The starting design was a 72-residue minibinder of three helices, directed against a glutathione transferase from Hypocreales.

Target sequence: MAPTVLGIVASTRTQRVLLTLEELGIEYDFKVIDLSKGQHHDPEYVRDHHPFAKVPVFQDNGIEIFESRAIARYLAAKHQSHLAPPTGNPEALAVFEQAASVEYAYFEPAVSTLGFELIFKKMFNLGDTDQAVVDQQKTLLKTTLDYYERTLEAQEYLAGKHYSLVDLFHIPWLGFLRNRLQLGEVIDSRKNVAAWAERITQREASKAVSAKAAH

Starting binder sequence: GEEELDALERLIEEMLRILREVAAIDFLFRVDEAFLENALREFRENRGTNPMSAAEQLADDERKAIDIWLAA

Helix 1 lay against target M123 and F124. Helix 2 spanned from target F176 to I8, L35 and S36, and also covered F124. Helix 3 set W69 against target F116 and F120, and the binder's last residues made backbone hydrogen bonds to target S11, R13, K54 and V55.

All structures and effects on binding were computed, not measured. Each trial was compared with the best design so far, called the reference, and its changes were carried forward only where stated.

## Trial 1: E62Q and L70Y

In helix 3, E62 rested on target L126, and the backbone of L70 hydrogen-bonded to target K54. Together the changes were predicted to improve binding greatly, and both were kept. Q62 added hydrogen bonds to the backbone of target F124 and N125, plausibly because an amide can donate where a carboxylate cannot. Y70 retained its backbone bond and reached target F116. Either change could account for the gain.

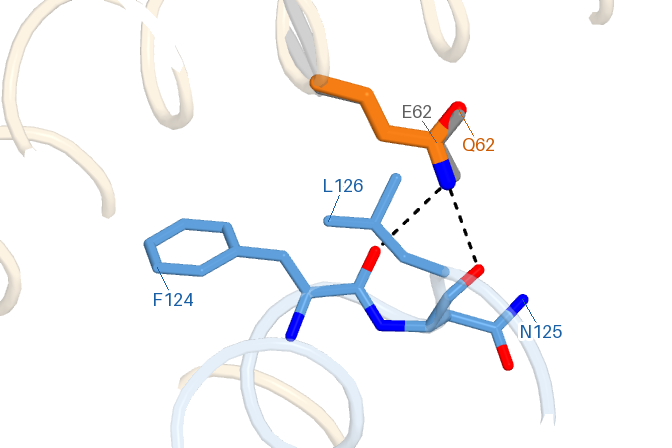
Binder E62Q beside target F124, N125 and L126, with the old side chain gray, the new one orange and target residues blue. In every panel, a dashed line is a polar contact in that particular model; the text goes by what most predictions agree on, which may be fewer bonds.

## Trial 2: M15W

Binder M15, in helix 1, lay against target F124 and N125. Tryptophan was predicted to impair binding. It touched the same residues, but binder L11 lost target N125, suggesting that the rigid ring fitted less easily than flexible methionine.

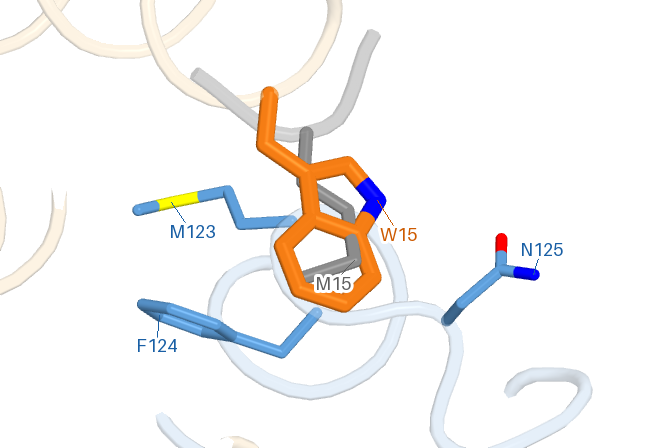
Binder M15W with target M123, F124 and N125.

## Trial 3: L36F and A71I

L36 in helix 2 touched target F124, while A71 in helix 3 sat against target K54 and shared a backbone hydrogen bond with V55. The pair was predicted to impair binding severely. The binder could not be placed reliably, so no new contacts could be assigned. Crowding by either larger side chain was a possible cause.

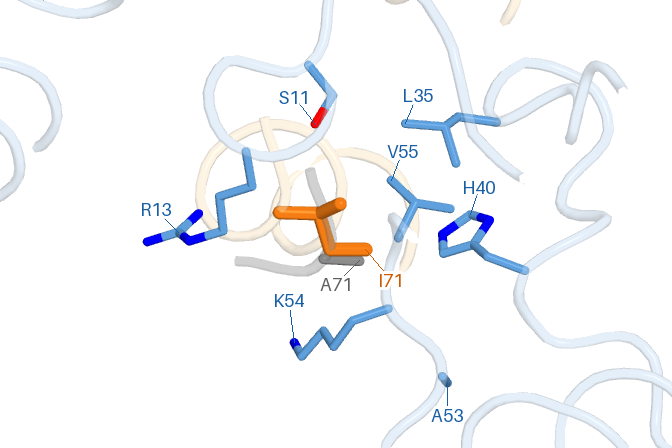
Binder A71I among target residues including A53, K54 and V55.

## Trial 4: D26N and V31A

Binder loop residue D26 grazed target F176 and R180, and V31 in helix 2 nestled against target I8, L35 and S36. A large impairment of binding was predicted. N26 remained marginal, whereas A31 only brushed target I8 and S36, and binder N38 lost its hydrogen bond to S36. Lost hydrophobic packing at position 31 seemed the likelier cause, though it was not isolated.

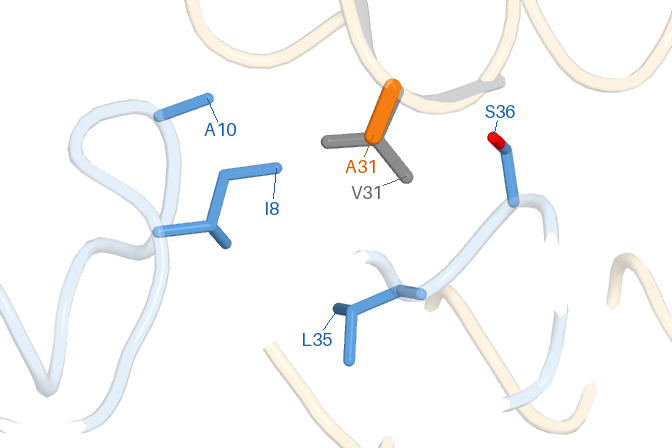
Binder V31A with target I8, A10, L35 and S36.

## Trial 5: A71K

Binder A71, next to target K54 and V55, was now changed alone. Lysine was predicted to impair binding greatly, and again no dependable binding arrangement emerged. As with isoleucine, the side chain may have been too large where the two backbones met, and repulsion from target K54 could have added to the cost.

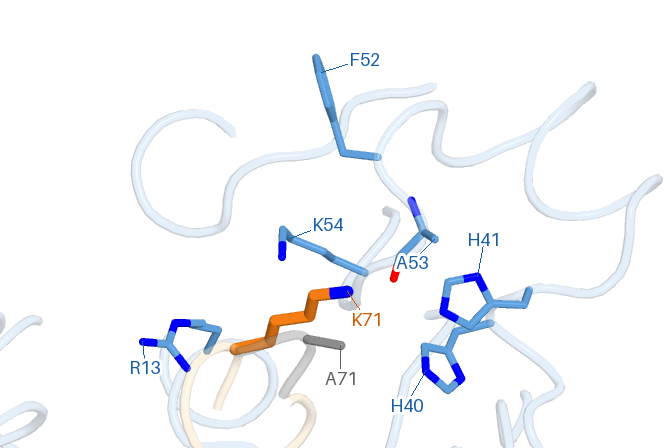
Binder A71K, laid onto the earlier design's pose, near target R13, H40, H41, F52, A53 and K54.

## Trial 6: L28G and Y70R

L28 in helix 2 contacted target T12 and F176, while binder Y70 touched target F116 and bonded to K54. These changes were predicted to impair binding. G28 merely skimmed target A10, R70 kept only the backbone bond, and binder V31 lost target L35. Reduced nonpolar contact at either site, or glycine loosening the helix, could explain the result.

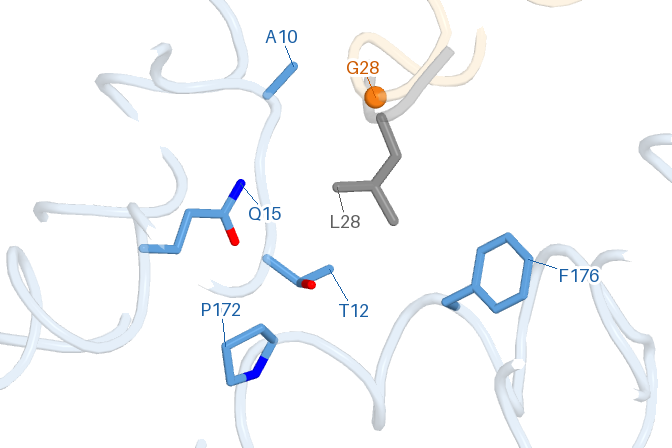
Binder L28G with target A10, T12, Q15, P172 and F176.

## Trial 7: L11Q and F27S

L11 in helix 1 touched target N125, and F27 at the start of helix 2 touched target A213. Predicted binding was essentially unchanged, and the reference stood. Q11 scarcely reached N125, while S27 hydrogen-bonded to the backbone of A213. Either the old side chains contributed little, or losses and gains cancelled.

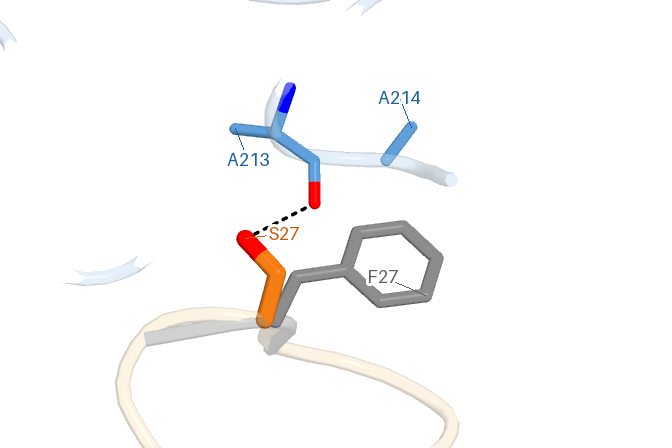
Binder F27S beside target A213 and A214.

## Trial 8: L28Y and A65S

Binder L28 lay on target T12 and F176, and A65 in helix 3 on target F124. The changes were predicted to leave binding about the same. Y28 contacted target G175 and F176 and hydrogen-bonded to the backbone of P172 and F176, while S65 still touched F124. The new bonds may only have repaid the cost of removing polar groups from water.

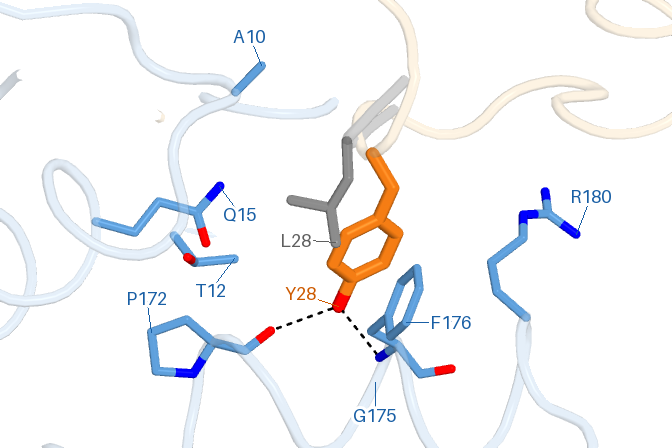
Binder L28Y among target residues including P172, G175 and F176.

## Trial 9: L19F and N38Q

L19 in helix 1 pressed against target M123 and F124, and N38 in helix 2 hydrogen-bonded to the backbone of target S36. This combination was predicted to impair binding. F19 kept both partners, but Q38 lost the bond and binder F29 lost target M123. The longer amide may have been misaligned, or the new ring may have displaced its neighbours.

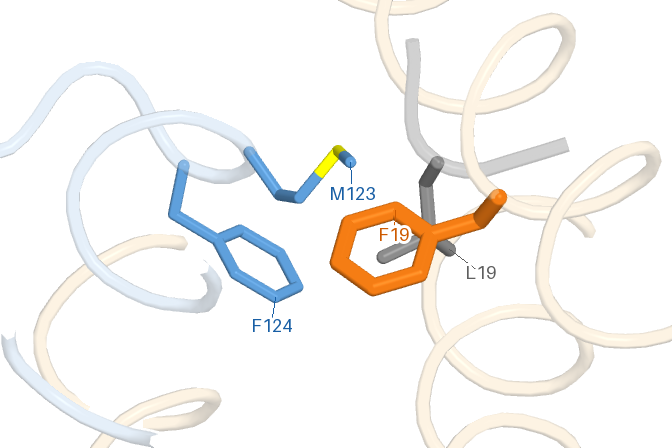
Binder L19F against target M123 and F124.

## Trial 10: L28T and A34L

Within helix 2, L28 met target T12 and F176, while A34 only grazed target S36. The prediction was for impaired binding. T28 retained F176 alone, and L34 gained no contact. Threonine, being short, polar and less suited to helices, probably served position 28 poorly, although a cost from L34 could not be excluded.

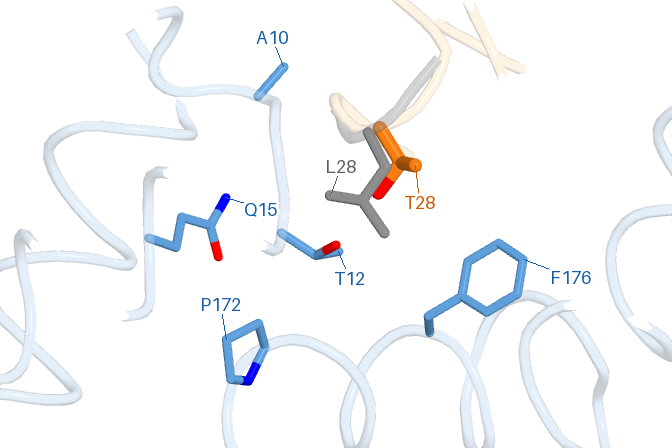
Binder L28T with target A10, T12, Q15, P172 and F176.

## Trial 11: F27P and D61L

Binder F27 touched target A213, whereas D61 in helix 3 had no consistent partner. The two changes were predicted to improve binding and entered the reference. P27 lay against target A213 and A214, and L61 reached target F124. Proline often suits a helix's first turn, and leucine offered the aromatic ring a nonpolar neighbour, so both may have helped.

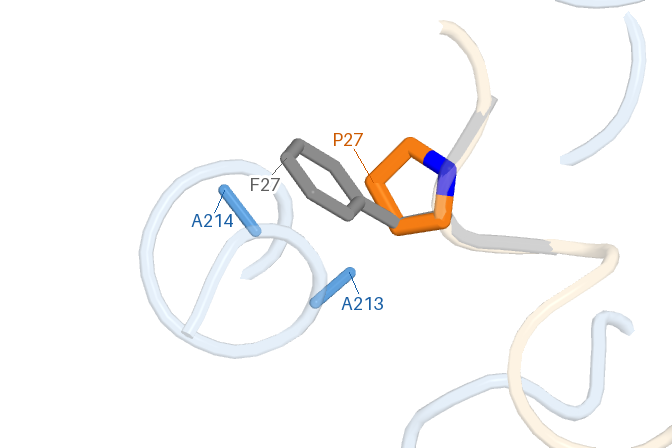
Binder F27P beside target A213 and A214.

## Trial 12: M15E and R30P

Binder M15 rested on target F124, and R30 in helix 2 hydrogen-bonded to the backbone of target A214 and H215. Binding was predicted to be severely impaired. E15 touched target M123 instead, P30 lost the hydrogen bonds, and binder V31 lost target I8. A charge beside a hydrophobic patch, the missing bonds and a proline deeper in the helix were all plausible causes.

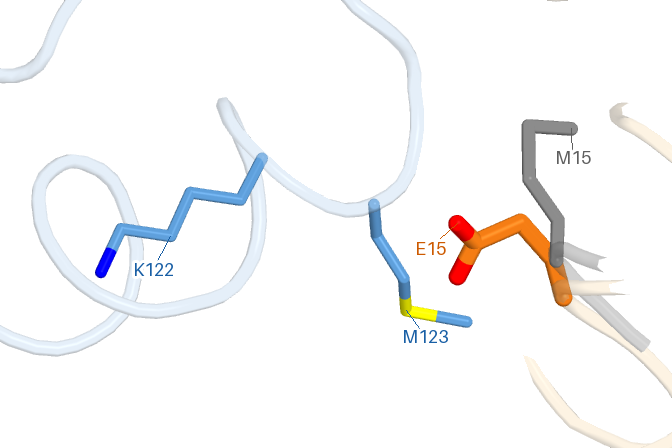
Binder M15E near target K122 and M123, with the old binder laid onto the new pose.

## Trial 13: F35W

F35 in helix 2 bridged target S36 and F124. Enlarging the ring was predicted to impair binding. W35 kept both contacts, but binder D32 and L61 lost target F124, and binder I68 lost target L35. The extra bulk apparently held neighbouring side chains away from the target.

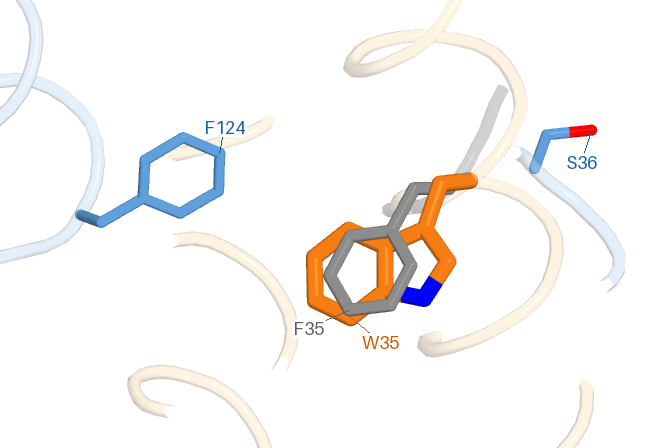
Binder F35W with target S36 and F124.

## Trial 14: L28M

In the reference, binder L28 touched only target F176. Methionine was predicted to improve binding and was retained. M28 kept F176 and added target W173. Its flexible, sulfur-containing chain probably fitted between these aromatic rings better than branched leucine did.

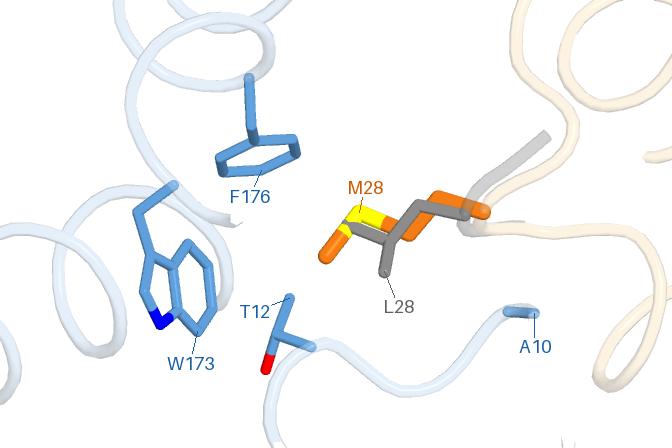
Binder L28M with target A10, T12, W173 and F176.

## Trial 15: A34G and L61K

Binder A34 brushed target S36, and L61 covered target F124. The changes were predicted to impair binding. G34 stayed peripheral, and K61 made no lasting contact. This fitted a preference for a nonpolar residue at 61, though glycine may also have destabilized helix 2.

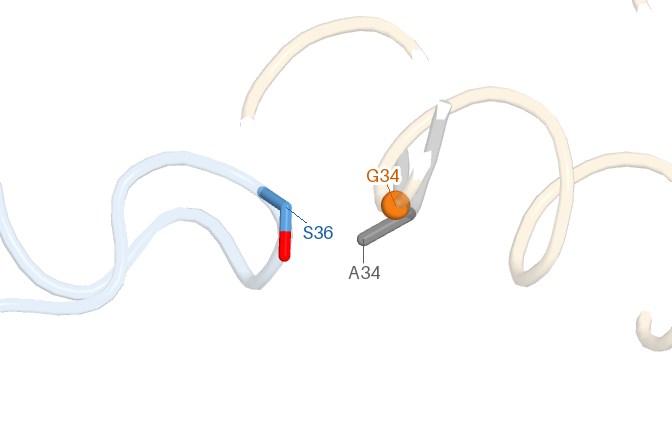
Binder A34G beside target S36.

## Trial 16: L19T and D26E

Binder L19 contacted target M123 and F124, and D26 contacted target R180. An improvement in binding was predicted, and both changes were adopted. E26 reached target F176 as well as R180. T19 kept only M123, which binder M15, I18 and D32 now also touched, while binder Y70 lost target F116. Glutamate's longer reach, or closer seating allowed by the smaller threonine, may have been responsible.

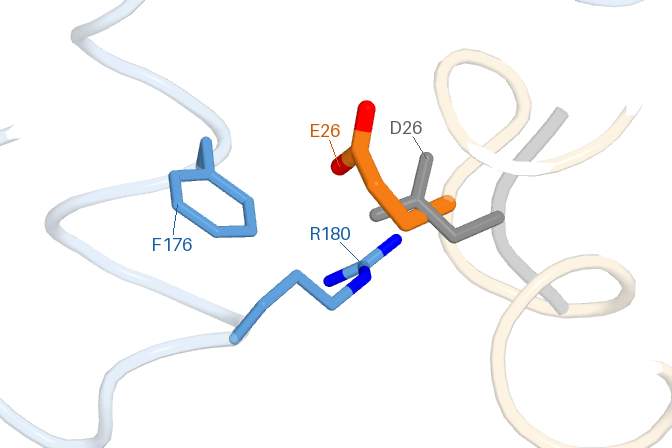
Binder D26E with target F176 and R180.

## The best design and what the target favored

The best design combined L19T, D26E, F27P, L28M, D61L, E62Q and L70Y, and was predicted to bind far better than the start.

Final binder sequence: GEEELDALERLIEEMLRITREVAAIEPMFRVDEAFLENALREFRENRGTNPMSAAEQLADLQRKAIDIWYAA

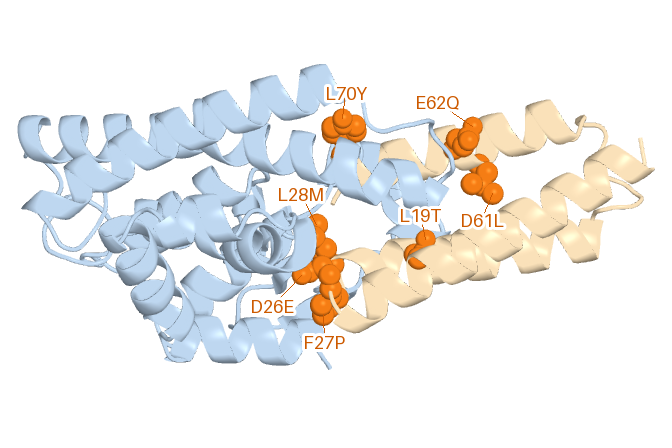
The final complex, with the target pale blue, the binder pale orange and side chains that differ from the start as orange spheres.

The predictions favored surrounding target M123 and F124 with moderately sized nonpolar side chains, notably binder M15, F35 and L61, with Q62 bonding to the adjacent target backbone. Near target W173 and F176, they preferred methionine at binder position 28. Paired changes supported, less directly, valine at 31, hydrogen-bonding arginine at 30 and asparagine at 38, and T19, E26, P27 and Y70. Binder F29, D67 and W69 also carried the modelled interface but were never varied.

The predictions favored keeping binder position 71 small, where the backbone met target V55. They argued against tryptophan at 15 or 35 and, more tentatively, against charge at 15 or 61, short side chains at 28 or 31, and glycine or proline beyond the first residue of helix 2.